Researcher: The target is a bacterial helix-turn-helix domain protein, with this sequence: MAKRLNQDTIIKLGHKIRIERQKRKMSQEKLAELAELNRNFVGMVERGETNITVKNIESIANAFEINIHELFVFII

The starting binder is an antibody Fv, numbered sequentially along each chain: VH: QVQLQQSAAELARPGASVKMSCKASGYTFTDHAMHWIKQRPGQGLEWIGYIWPGSGYTEYNQKFRDKTTLTADKSSSTAYMQLSSLTSEDSAVYYCARFQYGYSRRLYWGQGTLVTVSA VL: QAVVTQESALTTSPGETVTLTCRSSTGAVADGRRVNWVQEKPDHLFTGLIGGGNIRIPGVPARFSGSLIGDKAALTITGAQTEDEAIYFCALRLSGHLVFGGGTKLTVL

The two are predicted to dock like this:
């Protein structure tokens, strides 16, 4: 149960990150550069294939110039 | 030190267009959104939109979508806003700004460009 | 289309507590995390005060705090000082857009 709930949130977060990046016409490489993350990690995060720390989420939010909580405003 | 230097005041007739500039220095121009804001005398602030200079991606307040065009020149680190089909309601001070998000303290507003539309 | 409403003017005295409010016509202020507060001082000097609804920007005096009061966002200045005389704007993020309130002119006498 808890593991599945975490997985659903991770997938939704990855989707939101991809949407915000694509809106800005930003490559995964550019996002990784701005967030000081590995490019392959950004790809895995967007596909919901890996866990992500709060520190990494904050770095991504800063790269998009939004507050961290805005990454959790999922469009259903 | 981050600076946003805006172009000089504009005097224009109704129906004309004006294009103003915002030259950025002290940071990587292409890595941050540039916002534009309108302030009419005695009125509050109105958000016009932003541009991501690195990609040219823009977002507009619907009110200004047919009035404004945002562009950027990466080589000169300069953002531009063009106002078209001017009316007296376009008379205002227009600001470029780099908004602060998260823990960043690099929030800066340009000095403003006054646009006066008079018949 | 959202309209953000603020008091047009408030007067307070040094040492008093004053609360400025910010209301949205769409109710989006109920998620106060979308609210930022900005101070304007003479010659268009803009300073961020509160981000994320209640997060004081580093360097901002502790007397400034952000909160929710009912369906409104609030900026509270506890123990107002004469240098707090300014115009205060709230900015609300709605679906990727920013909407500013009309600003509250705070007079400290």

Where do they meet?

Modeller: Every structure and binding effect here is a model prediction, and none is an experimental finding. The site is largely helical. Heavy-chain CDR-H1 reaches target Lys30 and Glu65, CDR-H2 covers target Lys23 to Met26 plus Phe64 and Glu65, and CDR-H3 meets target Glu58 and Glu65.

Researcher: The first step is light-chain S95Y in CDR-L3, where the serine has no steady target contact. What's the binding verdict?

Modeller: Favorable: stronger predicted binding, so this becomes the reference, the best design so far. The tyrosine rests against target His69 and Glu70, with a backbone hydrogen bond to Glu70. Its ring may span a gap that serine cannot.

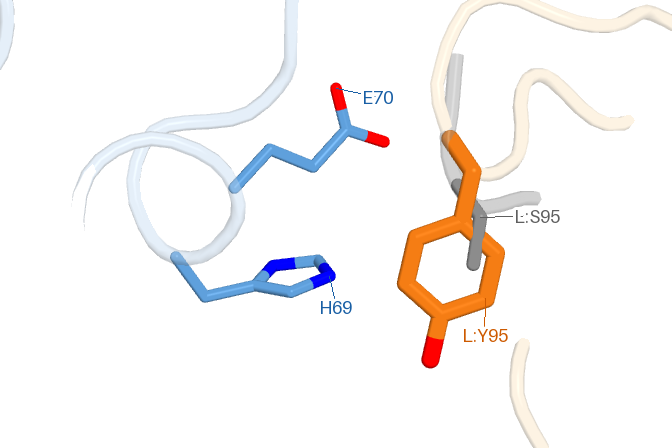
Light-chain S95Y near target His69 and Glu70, overlaid on the new pose, with the old side chain gray, the new one orange and target residues blue. Throughout, dashed lines are the polar contacts of just the one model drawn; the text goes by what most predictions agree on, which may be fewer bonds.

Researcher: Heavy-chain Tyr101 in CDR-H3 lies against target Asn62 and Glu65. Is the effect of Y101F on affinity positive, negative or null?

Modeller: Negative, as modelled, so tyrosine stays. Phenylalanine keeps only the Glu65 contact. Other hydrogen bonds form, but those from heavy-chain His32 to target Glu65 and light-chain Arg34 to target His69 disappear. The hydroxyl probably helps seat the ring on this polar patch.

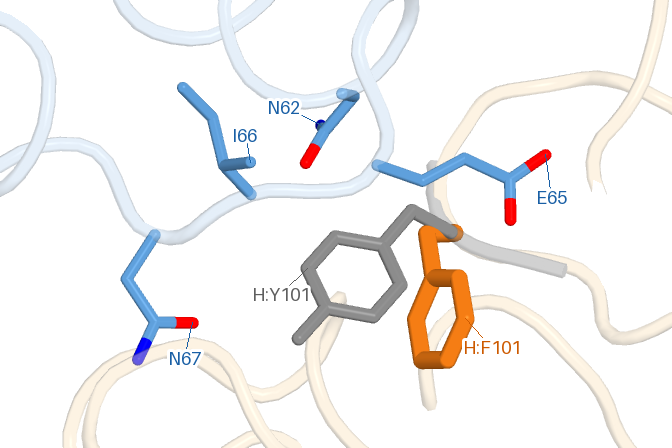
Heavy-chain Y101F with target Asn62, Glu65, Ile66 and Asn67.

Researcher: Heavy-chain Asp31 in CDR-H1 forms a salt bridge with target Lys30 and touches Leu34. Estimate whether D31N improves, impairs or maintains binding.

Modeller: It likely impairs binding severely, by the prediction, and is dropped. The variant cannot be placed with confidence, so its contacts are unknown. Asparagine is similar in size but neutral, which suggests that the charge facing Lys30 matters.

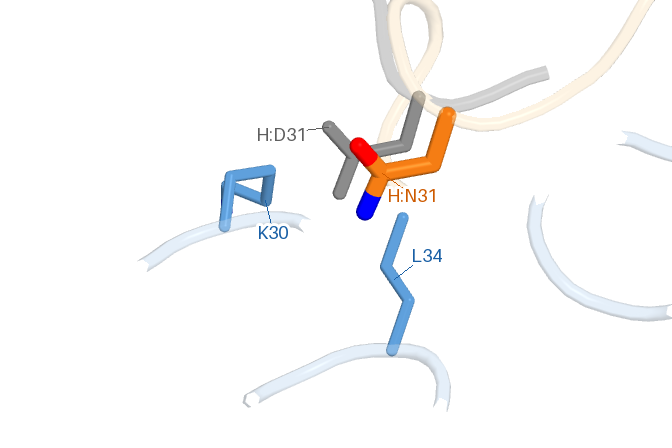
Heavy-chain D31N laid onto the earlier pose, with target Lys30 and Leu34.

Researcher: Light-chain Arg33 in CDR-L1 makes a salt bridge with target Glu58. With R33Y, is binding tightened or loosened?

Modeller: Tightened, by the look of the prediction, and this is the new reference. The tyrosine only grazes target Asn67, while the salt bridge goes, as does a backbone hydrogen bond from light-chain Gly96 to target Glu70. These contacts don't explain the gain.

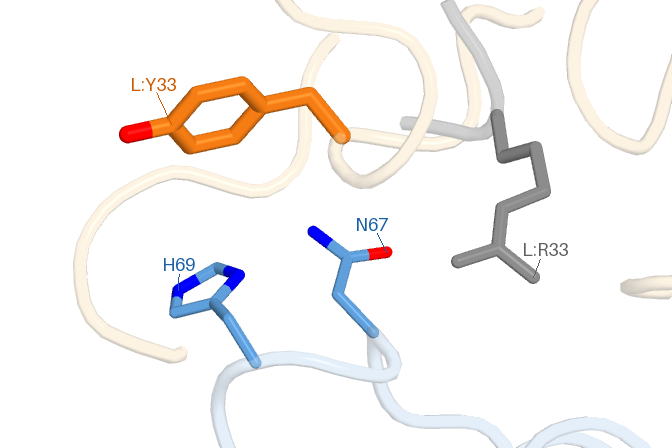
Light-chain R33Y overlaid on the new pose, with target Asn67 and His69.

Researcher: Heavy-chain His32 in CDR-H1 hydrogen-bonds to target Glu65. What's the verdict on H32K?

Modeller: Unfavorable: weaker computed binding, so histidine stays. Lysine merely brushes Glu65, without the hydrogen bond. A flexible positive charge apparently cannot replace a donor held in position by a ring.

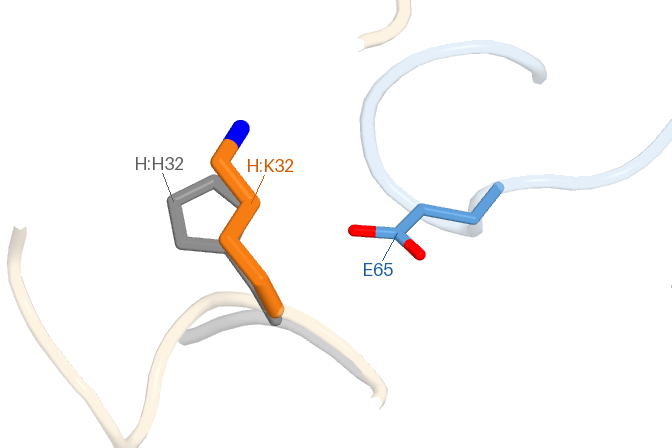
Heavy-chain H32K with target Glu65.

Researcher: And heavy-chain H32F, replacing that same partner of target Glu65: positive, negative or null?

Modeller: Strongly negative for predicted affinity, and it is discarded. Phenylalanine settles against target Leu34, while heavy-chain Asp31 loses that contact and heavy-chain Tyr101 loses target Ile66. Gains elsewhere, including a hydrogen bond from heavy-chain His35 to Glu65, don't compensate. A ring without histidine's polar nitrogens seems insufficient.

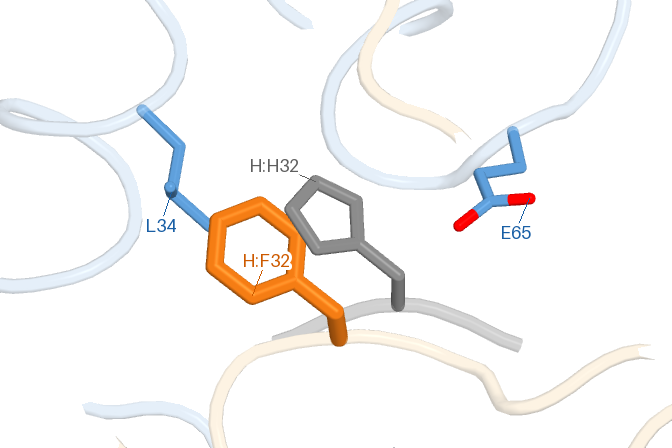
Heavy-chain H32F with target Leu34 and Glu65.

Researcher: Heavy-chain Phe99 in CDR-H3 hardly reaches target Glu65. Would F99N improve, impair or maintain binding?

Modeller: It is expected to impair binding greatly, so the reference stands. Asparagine's contact is just as faint, but the pose shifts. Heavy-chain His32 and Ala33 lose their hydrogen bonds to Glu65, although heavy-chain His35 gains one, and heavy-chain Lys74 approaches the like-charged target Lys25. The phenylalanine may brace the binding loops from within.

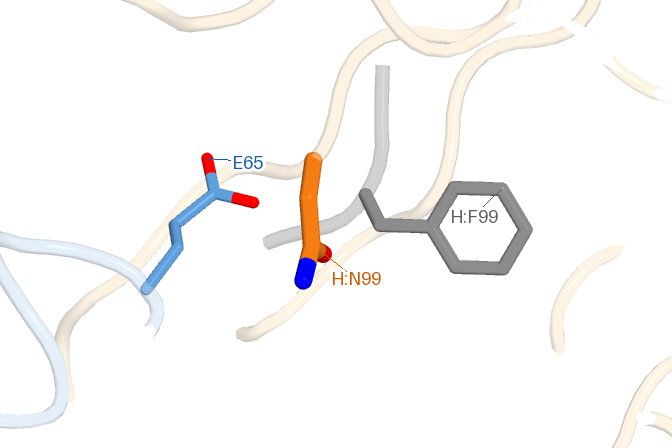
Heavy-chain F99N overlaid on the new pose, with target Glu65.

Researcher: In the current reference, light-chain Tyr95 has no lasting target contact. Does reverting it with Y95S tighten or loosen binding?

Modeller: Seemingly neither, in the model, and tyrosine is retained. Serine makes no steady contact either, while light-chain Arg34 gains a salt bridge with target Glu58. The tyrosine's earlier advantage may have faded once light-chain R33Y arrived, since a mutation's value can depend on its surroundings.

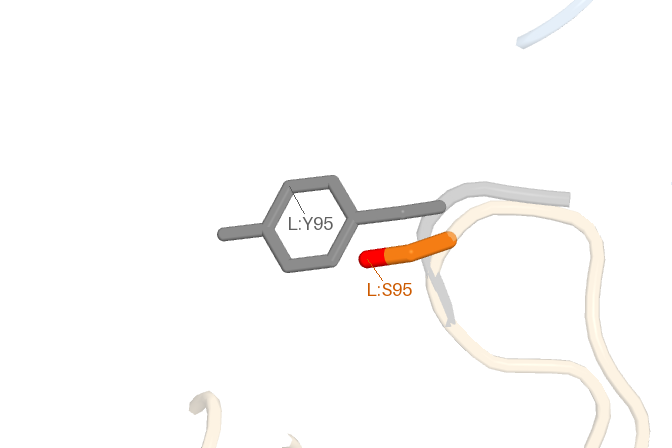
Light-chain Y95S, with no target residue close enough to draw.

Researcher: Light-chain Ile57 in CDR-L2 also lacks a steady contact with the target. What's the binding verdict on I57M?

Modeller: Favorable: binding is predicted to strengthen, and the mutation joins the reference. Methionine doesn't engage the target either, so the contacts offer no explanation.

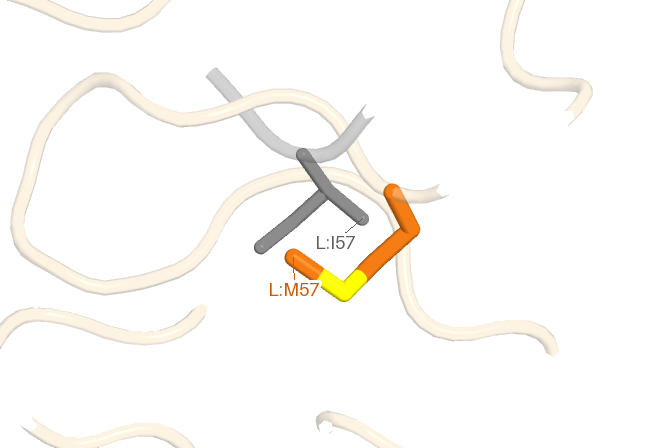
Light-chain I57M, with no target residue within drawing range.

Researcher: Heavy-chain Tyr103 in CDR-H3 touches target Glu58 in the starting design but has no stable contact now. Is Y103S positive, negative or null?

Modeller: Essentially null for computed affinity, and the reference is unchanged. Serine likewise finds no steady partner, so the ring appears dispensable in this pose.

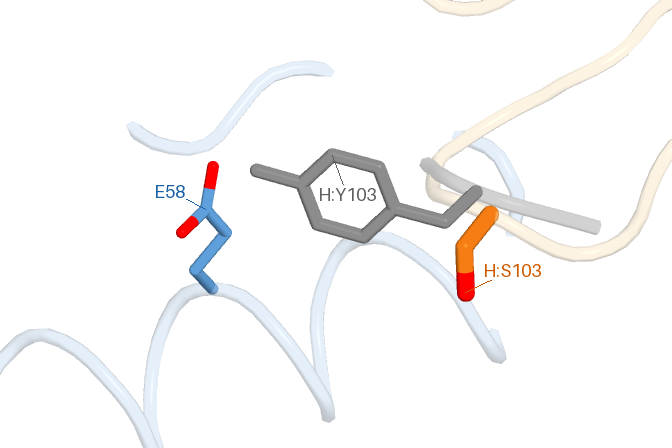
Heavy-chain Y103S with target Glu58.

Researcher: Heavy-chain Tyr57 in CDR-H2 leans on target Lys23. Estimate whether Y57A improves, impairs or maintains binding.

Modeller: It likely impairs binding, going by the model, and is not kept. Alanine sits against target Arg24 and Lys25 instead. Heavy-chain Ser55 moves its hydrogen bond from the backbone of target Lys23 to that of Arg24 and stops packing against Arg24. A broad ring probably suits the hydrocarbon stretch of Lys23 and steadies the loop.

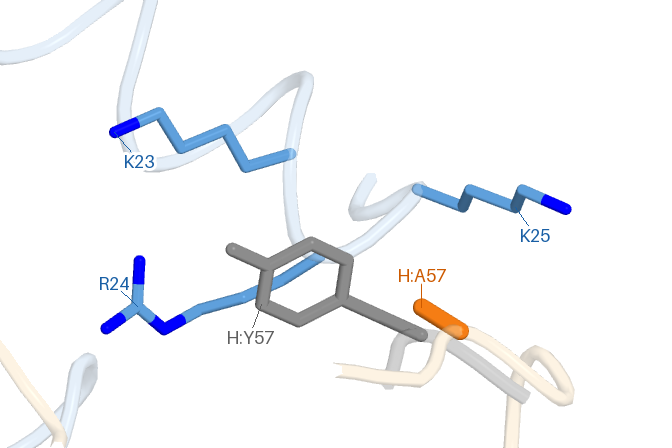
Heavy-chain Y57A overlaid on the new pose, with target Lys23, Arg24 and Lys25.

Researcher: With heavy-chain Y57W at that same contact with target Lys23, is binding tightened or loosened?

Modeller: Seemingly neither, as predicted, so tyrosine remains. Tryptophan keeps Lys23 and adds target Arg24. That fits a preference for an aromatic face here, with no evident reward for a larger one.

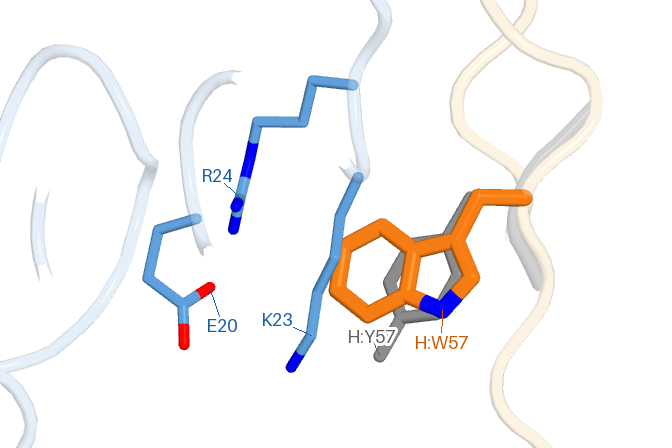
Heavy-chain Y57W with target Glu20, Lys23 and Arg24.

Researcher: This step repeats heavy-chain H32K, now with light-chain Met57 present. The histidine still hydrogen-bonds to target Glu65. What's the verdict?

Modeller: Unfavorable: much weaker predicted binding, and histidine stays again. Lysine only skims target Leu34 and Glu65, and heavy-chain Ala33 also loses its backbone hydrogen bond to Glu65. That additional loss may account for the larger penalty.

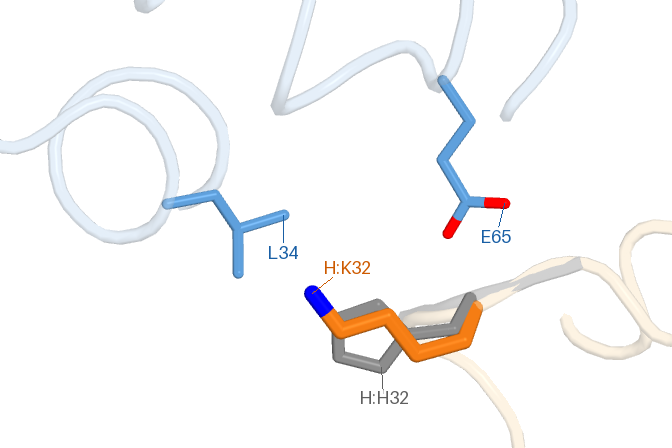
Heavy-chain H32K with target Leu34 and Glu65.

Researcher: Light-chain Arg34 in CDR-L1 hydrogen-bonds to target Asn62. Is the effect of R34Y positive, negative or null?

Modeller: Negative for modelled affinity, so arginine is kept. Tyrosine preserves the Asn62 bond, lies against target Ile66 and Asn67, and adds a backbone hydrogen bond to Asn67. These richer contacts don't explain the decline, though arginine's charge might suit the nearby target Glu58.

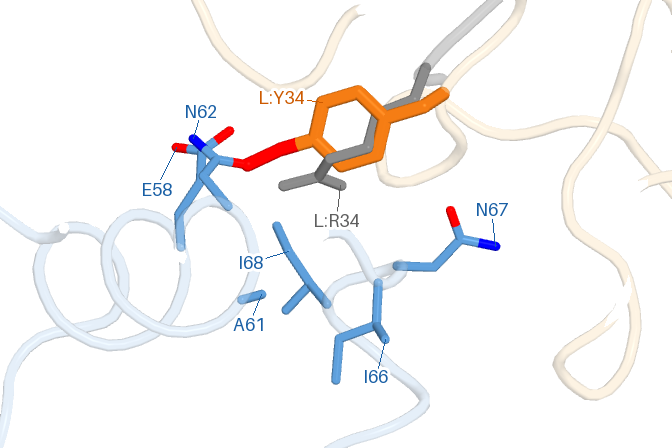
Light-chain R34Y with target Glu58, Ala61, Asn62, Ile66, Asn67 and Ile68.

Researcher: Heavy-chain Gly54 in CDR-H2 just grazes target Lys25. Would G54F improve, impair or maintain binding?

Modeller: It is predicted to impair binding sharply and is dropped. Phenylalanine presses on target Met26, which heavy-chain Trp52 loses. Despite some gains elsewhere, the hydrogen bond from heavy-chain Ser55 to target Lys23 goes, as does the salt bridge from light-chain Arg93 to target Glu70. The bulky ring probably displaces neighbours that already fit.

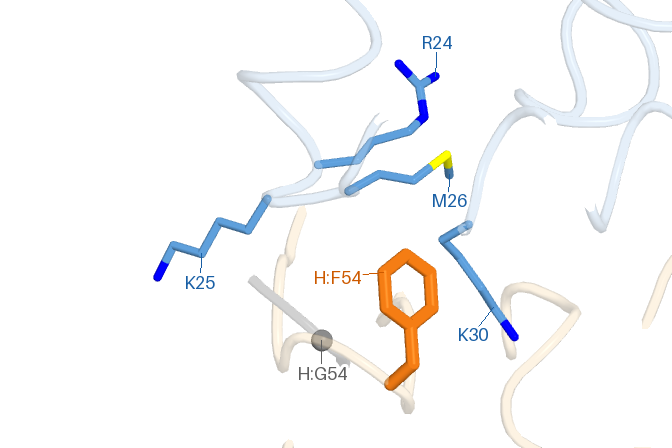
Heavy-chain G54F with target Arg24, Lys25, Met26 and Lys30.

Researcher: Which design comes out best overall?

Modeller: The one carrying light-chain S95Y, R33Y and I57M, with the heavy chain unchanged. Its predicted binding is far better than the starting design's, and its modelled interface is moderately confident. Its sequence is: VH: QVQLQQSAAELARPGASVKMSCKASGYTFTDHAMHWIKQRPGQGLEWIGYIWPGSGYTEYNQKFRDKTTLTADKSSSTAYMQLSSLTSEDSAVYYCARFQYGYSRRLYWGQGTLVTVSA VL: QAVVTQESALTTSPGETVTLTCRSSTGAVADGYRVNWVQEKPDHLFTGLIGGGNIRMPGVPARFSGSLIGDKAALTITGAQTEDEAIYFCALRLYGHLVFGGGTKLTVL

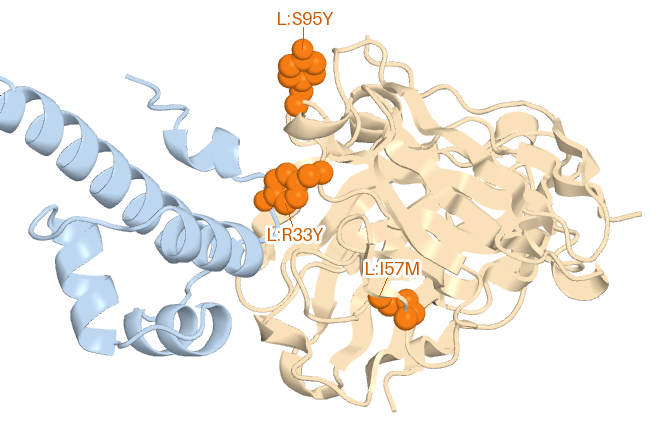
The whole final complex, with the target pale blue, the binder pale orange and side chains that differ from the start as orange spheres.

Researcher: What does this target want from a binder?

Modeller: The predictions favor a precise polar fit around target Glu65, with hydrogen bonds from heavy-chain His32 and the Ala33 backbone, and heavy-chain Tyr101 alongside, hydroxyl intact. They also favor a negative charge at heavy-chain position 31, facing target Lys30, and phenylalanine at heavy-chain position 99, perhaps as a support.

Along target Lys23 to Met26, the favored heavy-chain arrangement is a compact Gly54 and tyrosine or tryptophan at position 57, with Trp52 and Ser55 supplying contacts that no step tests directly. Light-chain Arg34 is preferred over tyrosine beside target Asn62, while light-chain Arg93, also untested, contacts target Ile66, Asn67 and Glu70.

The predictions argue against neutralizing the charge opposite target Lys30, disturbing the bonds to Glu65, removing the ring at Lys23 or crowding Met26. The computed gains come from light-chain positions that end up with little or no target contact, so the favored approach is to preserve the heavy-chain core and vary the light-chain periphery.